The starting design was an antibody Fv against a PAS domain-containing protein from Streptomycetaceae. Every structure and outcome here was computed, with effects judged by a predicted interface score and none confirmed by experiment.

Target, possibly a single domain: MSHSLPGTATAPDPALQGWGAAVEWDLLRDTVQWSPAAYPLLARDPGLGPLTLDQLPAQLVPQDRPVLRRMVTEALVHGRPVEGVVRVDRGPGQSPVHCAGRARRGPDGQVVSLRLVLSPR

Starting design: VH: QVQLVQSGAEVKKPGSSVKVSCKASGGSFNSFPVHWVRQAPGQGLEYLGYIDLSKGTINYNEKFKGRVTITADKSTSTAYMELSSLRSEDTAVYYCARILYFEGVDIHDYWGQGTMVTVSS VL: DVVMTQSPLSLPVTLGQPASISCRSSQSLVDSDGESDLYWFQQRPGQSPRRLIYKASNRFSGVPDRFSGSGSGTDFTLKISRVEAEDVGVYYCMQSLQFPRTFGQGTKLEIK

Folding the sequences together gives this model.
Amino acid sequence: MSHSLPGTATAPDPALQGWGAAVEWDLLRDTVQWSPAAYPLLARDPGLGPLTLDQLPAQLVPQDRPVLRRMVTEALVHGRPVEGVVRVDRGPGQSPVHCAGRARRGPDGQVVSLRLVLSPR
Amino acid sequence: QVQLVQSGAEVKKPGSSVKVSCKASGGSFNSFPVHWVRQAPGQGLEYLGYIDLSKGTINYNEKFKGRVTITADKSTSTAYMELSSLRSEDTAVYYCARILYFEGVDIHDYWGQGTMVTVSS
Amino acid sequence: DVVMTQSPLSLPVTLGQPASISCRSSQSLVDSDGESDLYWFQQRPGQSPRRLIYKASNRFSGVPDRFSGSGSGTDFTLKISRVEAEDVGVYYCMQSLQFPRTFGQGTKLEIK
Repeated sequence: MSHSLPGTATAPDPALQGWGAAVEWDLLRDTVQWSPAAYPLLARDPGLGPLTLDQLPAQLVPQDRPVLRRMVTEALVHGRPVEGVVRVDRGPGQSPVHCAGRARRGPDGQVVSLRLVLSPR
Repeated sequence: QVQLVQSGAEVKKPGSSVKVSCKASGGSFNSFPVHWVRQAPGQGLEYLGYIDLSKGTINYNEKFKGRVTITADKSTSTAYMELSSLRSEDTAVYYCARILYFEGVDIHDYWGQGTMVTVSS
Repeated sequence: DVVMTQSPLSLPVTLGQPASISCRSSQSLVDSDGESDLYWFQQRPGQSPRRLIYKASNRFSGVPDRFSGSGSGTDFTLKISRVEAEDVGVYYCMQSLQFPRTFGQGTKLEIK
């Protein structure tokens, strides 16, 4: 089975490519990986590369930033699986995106990464 | 494990300056602010300020305004804190910390090992 | 600046017994969401500070459940239900509502 090299911050991880639209933030190494399908869902030009987690709220209608905040804190601080819908700001319009995911933890129980699977609603 | 590695201990004369470095080991800190805190021997923690490279902002505790300069170098993943016009009361352990802030909550942090700065004549 | 005042500053505790640390702020720490922007840290001897509690009462991941925070506004408490030998160190409250962040003086917990 063929494998891509790990650790490429701007290139898609092969595991992400097999699962449609996914995003992952490695919070320990401060790196980001977005599958190609995530960019149109999040209204992000692929030529600009992925957004960091702290930049992501700016892609949403302001009213939905608290929804994202709750998902992120439930996942990263409390270690819970999360699910929700956020509306991506398209300028003249908006589009709802379903997010589901969880944090991944290391051997010490320390949060290592956050991964979300995205789909159009 | 990502850690912040600080420069070694320094002994300085009053009136001189010190520059402490803080390097991300095995990663970077471009996405989240680097904070500086000090602790005089037998005393509590005192906040100096931060630099946020992603937002291009730097803020200093007013107590140290004019004496403290915080900078960072993205290419080397290194932040710096320089304190000038040193006095004996500046003798302290100086810490850097990368704090993962998301929408009003510090959700995670990483600390350097501390750098002892001793100011004596 | 917001002044944070801790008591006691020295806390000798018998192993297995509870411990309680108070923290008072000079101003309300209630943010726009109605939560208090108050953190608790533990600093073990010779180590960097470690986060225990955020928003007055929420434990960070990996913090044992014998640690609990309570309070709101200006008055806050950290409790350890059964002190263990590894709990020796200095405990700080910190406010993050207003810049600059400010810490309490610290409470040194020792096993007697």

Numbering runs sequentially along each chain. Heavy-chain CDR-H3 lay against the target's helices, with Phe102 among target Leu53, Pro57, Leu68 and Val72. Heavy-chain Ser28, Asn30, Ser31 and Arg98 surrounded Asp30 on a target strand, while the light chain met target Arg69, Val77 and His78.

## Design 1: both chains

Mutating heavy-chain serine 31 to alanine and light-chain tyrosine 54 to histidine put the design behind in the prediction. Ala31 kept its backbone hydrogen bond to target Asp30 but had no hydroxyl for the second one. His54 still touched target Val77 but lost the bond to His78. Either loss may have mattered.

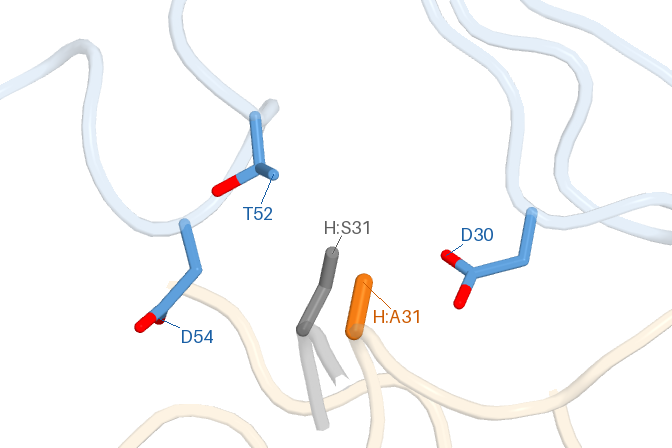
Heavy-chain serine 31 (gray) to alanine (orange), with target Asp30, Thr52 and Asp54 in blue. Each close-up shows one of several predicted models, with close polar atoms joined by dashes; the text goes by what most predictions agree on, which may be fewer bonds.

## Design 2: CDR-H1

Heavy-chain serine 31 to arginine scored level with the parent sequence, still the starting design. Arg31 gave up the hydrogen bonds to target Asp30 but formed a salt bridge with target Asp54, plausibly an even trade.

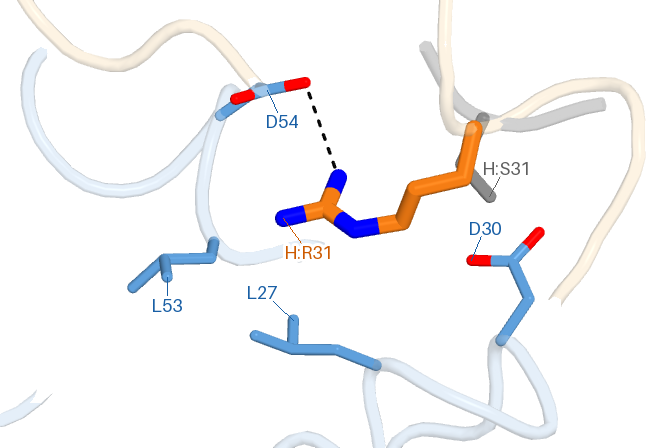
Heavy-chain serine 31 to arginine near target Asp30 and Asp54, with the old binder overlaid on the new pose.

## Design 3: light-chain framework

Light-chain tyrosine 54 to aspartate left the prediction about unchanged. Contact with target Val77 survived, and the hydrogen bond to His78 disappeared as light-chain Asn58 came against that histidine. The bond therefore seemed dispensable here.

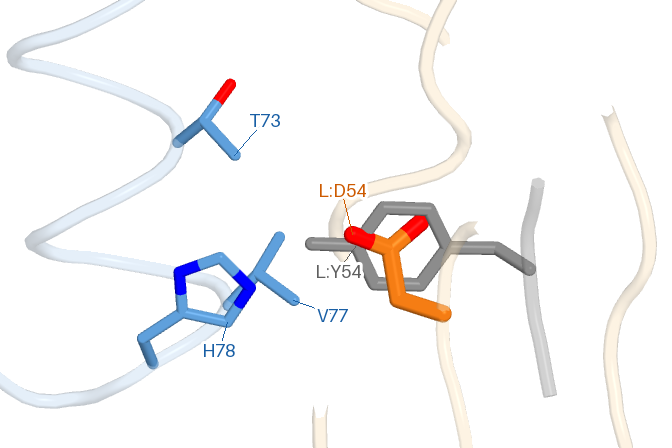
Light-chain tyrosine 54 to aspartate beside target Thr73, Val77 and His78.

## Design 4: CDR-H1

With heavy-chain serine 31 to histidine, the score held steady. Histidine preserved both hydrogen bonds to target Asp30 and added packing against it, so the site apparently had room for a larger polar residue without rewarding it.

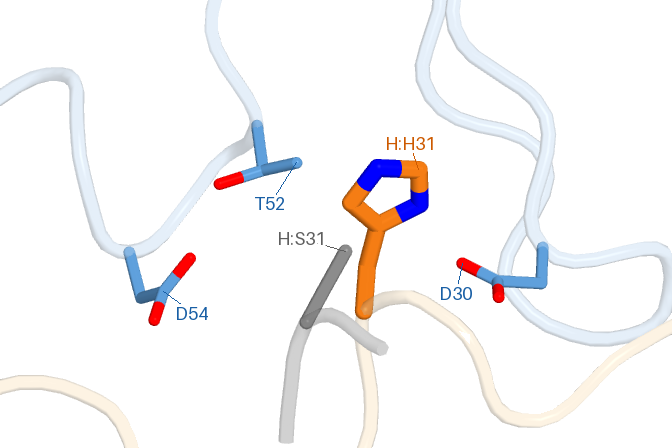
Heavy-chain serine 31 to histidine near target Asp30 and Thr52.

## Design 5: CDR-H1 and CDR-H3

Heavy-chain serine 28 to aspartate and histidine 108 to arginine together roughly tied with the parent sequence. Asp28 replaced a hydrogen bond to target Asp30 with a nearby like charge, while Arg108 bonded to the backbone of target Leu76 and Val111. The effects may have cancelled.

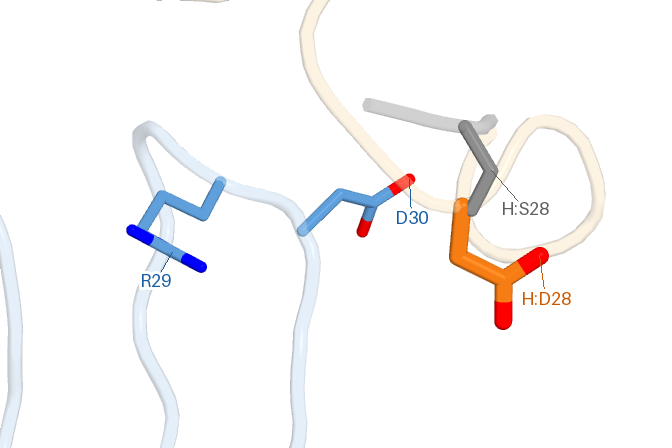
Heavy-chain serine 28 to aspartate beside target Arg29 and Asp30.

## Design 6: CDR-H2 and CDR-L2

Heavy-chain serine 54 to arginine joined light-chain asparagine 58 to tyrosine, arginine 59 to serine and serine 61 to glycine, and the score hardly moved. Gly61 gained a backbone-to-backbone hydrogen bond with target Val77. The other three at most grazed the target, which may explain their apparent neutrality.

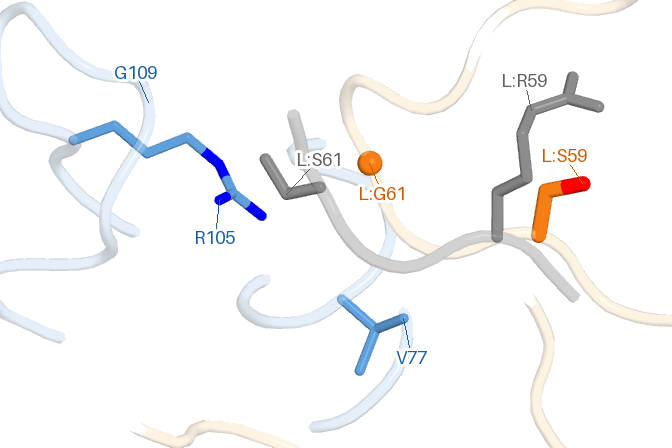
Light-chain serine 61 to glycine and arginine 59 to serine, with target Val77 and Arg105.

## Design 7: both chains

Heavy-chain serine 28 to tyrosine and arginine 98 to aspartate, with light-chain asparagine 58 to threonine and serine 61 to leucine, came out far behind. The antibody could not be placed reliably, leaving no new contacts to read. Reversing the charge of Arg98, which had paired with target Asp30, was a plausible cause but was never isolated.

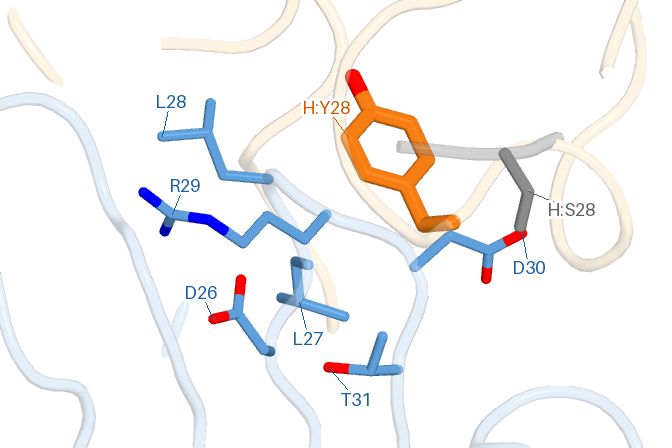
Heavy-chain serine 28 to tyrosine, overlaid on the earlier pose near target Leu28, Arg29 and Asp30.

## Design 8: three loops

Heavy-chain serine 31 to threonine, valine 34 to isoleucine and tyrosine 101 to histidine, plus light-chain serine 36 to asparagine, made no clear difference. Threonine retained a hydroxyl and a hydrogen bond to target Asp30, and the other positions had little or no contact before or after.

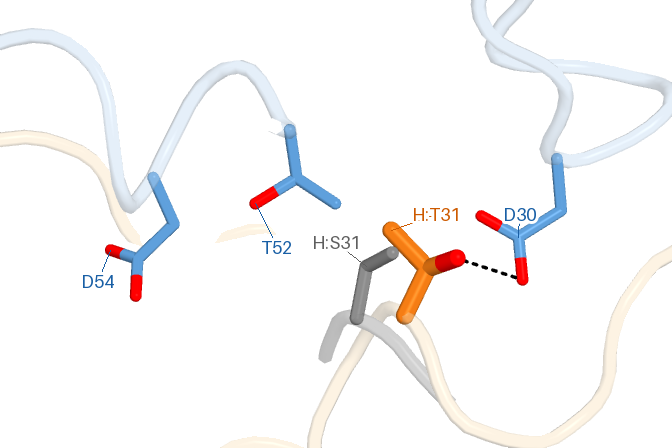
Heavy-chain serine 31 to threonine near target Asp30 and Thr52.

## Design 9: CDR-L1

Light-chain aspartate 33 to tryptophan was far superior by the score and became the parent sequence. Aspartate had formed a salt bridge with target Arg69, whereas tryptophan lay against both Arg69 and Pro66. A broad indole can cover a proline ring and the length of an arginine, which probably outweighed the charge pair.

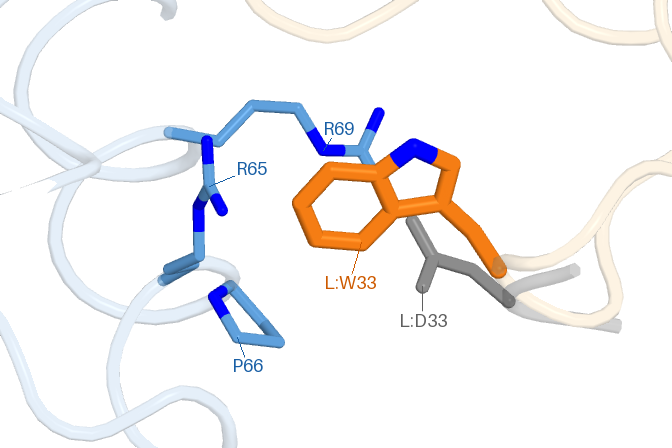
Light-chain aspartate 33 to tryptophan near target Pro66 and Arg69, with the old binder overlaid on the new pose.

## Design 10: CDR-H1 and CDR-H3

Heavy-chain phenylalanine 32 to tyrosine and histidine 108 to phenylalanine finished even with the new parent sequence. Tyr32 kept target Leu27 and also reached Asp30. Phe108 exchanged contacts with target Leu76 and Val111, including a hydrogen bond, for Leu27, Leu28 and Val112, seemingly relocating packing without improving it.

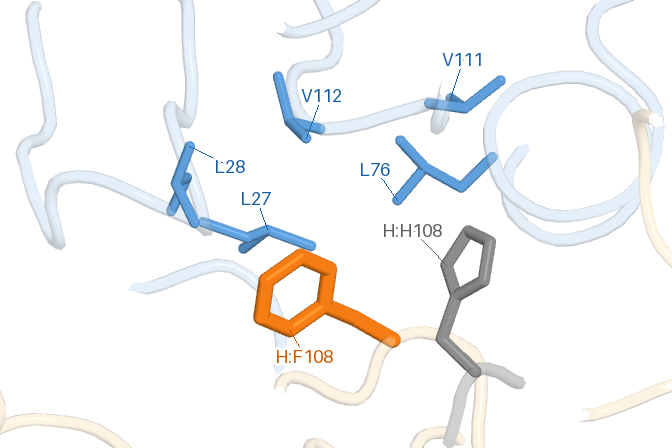
Heavy-chain histidine 108 to phenylalanine among target Leu27, Leu28, Leu76 and Val112.

## Design 11: both chains

The prediction fell far behind for heavy-chain serine 31 to glycine and phenylalanine 102 to leucine combined with light-chain tyrosine 54 to glutamine and serine 61 to phenylalanine. No trustworthy arrangement of the complex emerged. Losing the Phe102 ring from the target's helices may have contributed, though the other mutations could share the blame.

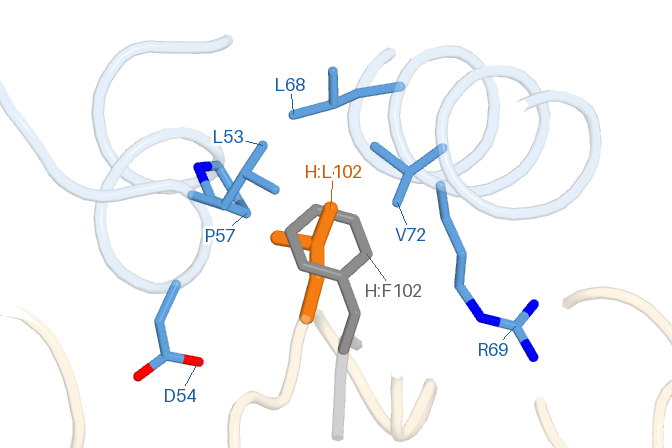
Heavy-chain phenylalanine 102 to leucine, with target Leu53, Pro57, Leu68 and Val72.

## Design 12: CDR-H3

Heavy-chain leucine 100 to tyrosine and valine 105 to leucine came out ahead, and both were carried forward. Leu100 had only brushed the target in the parent sequence. Tyr100 rested against target Leu27, Leu53 and Asp54 and hydrogen-bonded to the backbone of the latter two. Leu105 remained marginal, so tyrosine's reach and hydroxyl offered the likelier explanation, although neither mutation was tested alone.

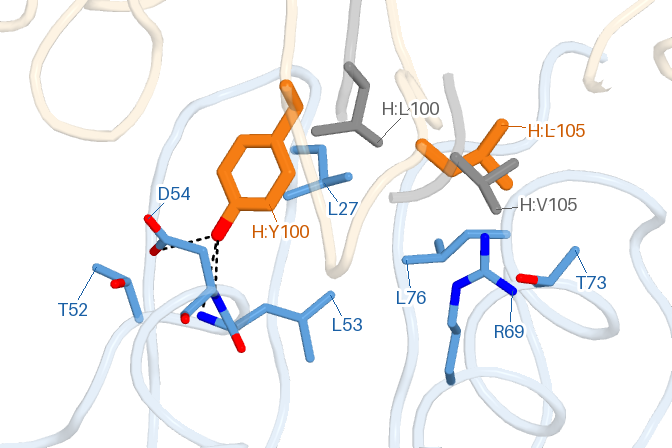
Heavy-chain leucine 100 to tyrosine and valine 105 to leucine, with target Leu27, Leu53, Asp54 and Arg69.

## Design 13: CDR-H3

Pairing heavy-chain tyrosine 101 to threonine with phenylalanine 102 to leucine proved inferior by the score. Position 101 scarcely met the target either way. Leu102 held target Pro57, Arg69 and Val72 but lost Leu53, Asp54 and Leu68, suggesting that it underfilled the site. Heavy-chain Glu103 also lost a salt bridge to target Arg65.

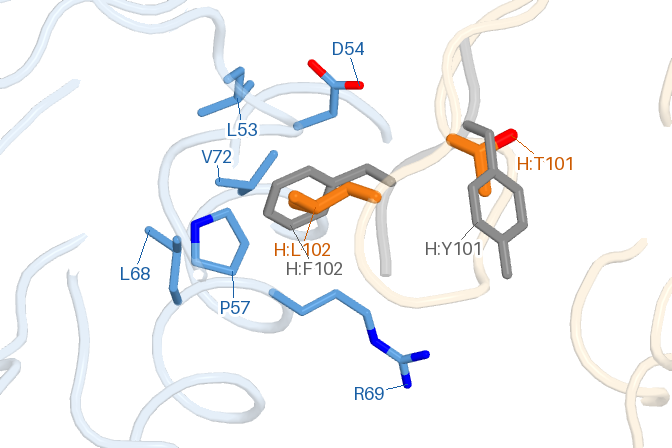
Heavy-chain phenylalanine 102 to leucine and tyrosine 101 to threonine near target Leu53, Asp54 and Leu68.

## Design 14: CDR-H2

Heavy-chain serine 54 to arginine alone scored about the same as the parent sequence. Where serine had made no steady contact, arginine formed a salt bridge with target Asp54. Heavy-chain Lys55 lost its own bridge to that aspartate, so one cation apparently just replaced another.

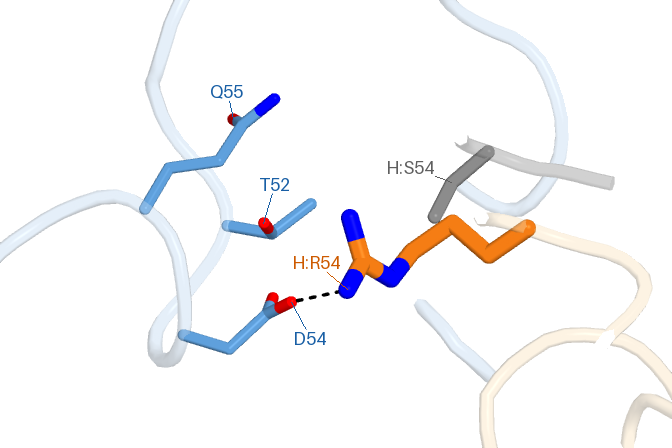
Heavy-chain serine 54 to arginine beside target Thr52, Asp54 and Gln55.

## Design 15: four loops

Heavy-chain serine 28 to histidine, serine 54 to arginine and histidine 108 to isoleucine, with light-chain phenylalanine 60 to tyrosine, moved ahead in the prediction, and all four entered the parent sequence. His28 left target Asp30 and bonded to the backbone of Leu28 and Arg29. Arg54 bridged both target Asp30 and Asp54, Ile108 traded target Leu27 for Leu76 and Val111, and Tyr60 stayed on target Val77. Backbone pairing, charge matching and hydrophobic packing could each have helped.

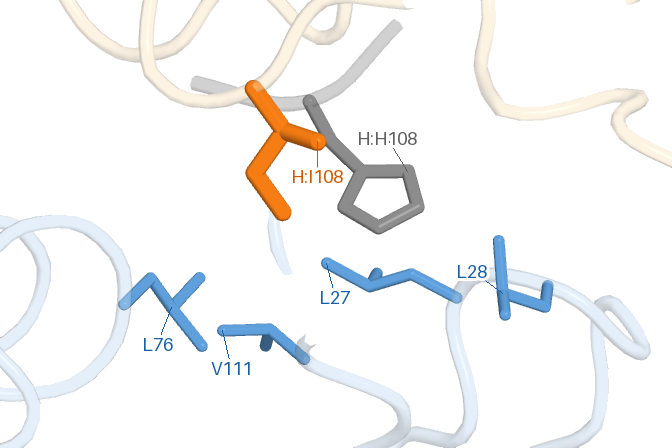
Heavy-chain histidine 108 to isoleucine among target Leu27, Leu76 and Val111.

## Design 16: CDR-H2 and CDR-H3

Heavy-chain arginine 54 to lysine and phenylalanine 102 to tyrosine came out behind the parent sequence. Lys54 bridged only target Asp30, and Tyr102 kept just target Leu53 and Val72. The added hydroxyl may have fitted the largely nonpolar site poorly, while lysine's compact charged tip may have been less able to span two aspartates.

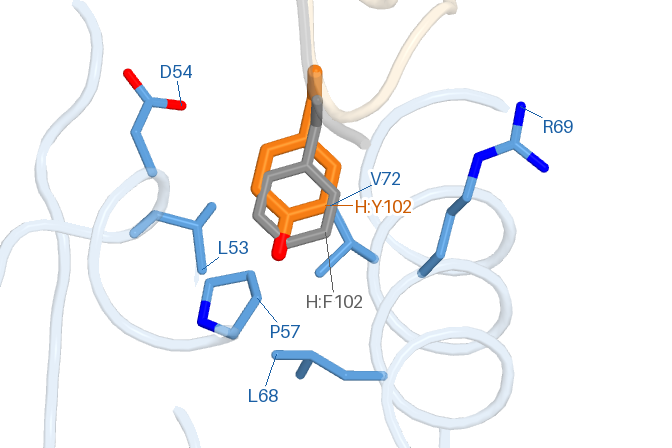
Heavy-chain phenylalanine 102 to tyrosine among target Leu53, Pro57, Leu68 and Val72.

## What the predictions favored

Design 15 was the best overall, far superior to the start by the score. It carried heavy-chain His28, Arg54, Tyr100, Leu105 and Ile108, and light-chain Trp33 and Tyr60.

Final design: VH: QVQLVQSGAEVKKPGSSVKVSCKASGGHFNSFPVHWVRQAPGQGLEYLGYIDLRKGTINYNEKFKGRVTITADKSTSTAYMELSSLRSEDTAVYYCARIYYFEGLDIIDYWGQGTMVTVSS VL: DVVMTQSPLSLPVTLGQPASISCRSSQSLVDSWGESDLYWFQQRPGQSPRRLIYKASNRYSGVPDRFSGSGSGTDFTLKISRVEAEDVGVYYCMQSLQFPRTFGQGTKLEIK

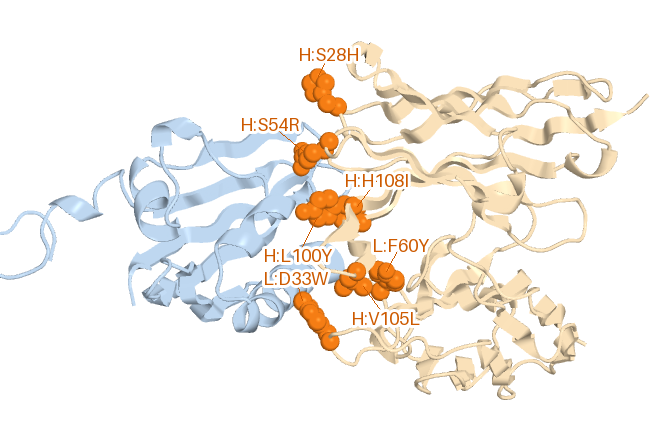
The final complex, with the target pale blue, the binder pale orange and side chains changed from the start as orange spheres.

The predictions favored aromatic side chains against the target's helices. The clearest case was light-chain Trp33 over target Pro66 and Arg69. Heavy-chain Phe102 filled the site around target Leu53 and Val72, with heavy-chain Tyr100 alongside. Aliphatic heavy-chain Ile107 and Ile108 covered target Leu76, Val77 and Val111.

Near target Asp30 and Asp54, the favored design offered hydrogen-bond donors and positive charge, including heavy-chain Arg54, although that mutation gave no gain alone. Heavy-chain position 28 paired with the target backbone, and position 31 accepted several polar side chains.

The predictions argued for caution with an acid at heavy-chain position 98, and against leucine or tyrosine in place of heavy-chain Phe102. Those mutations always came with others, but every design containing one fell behind.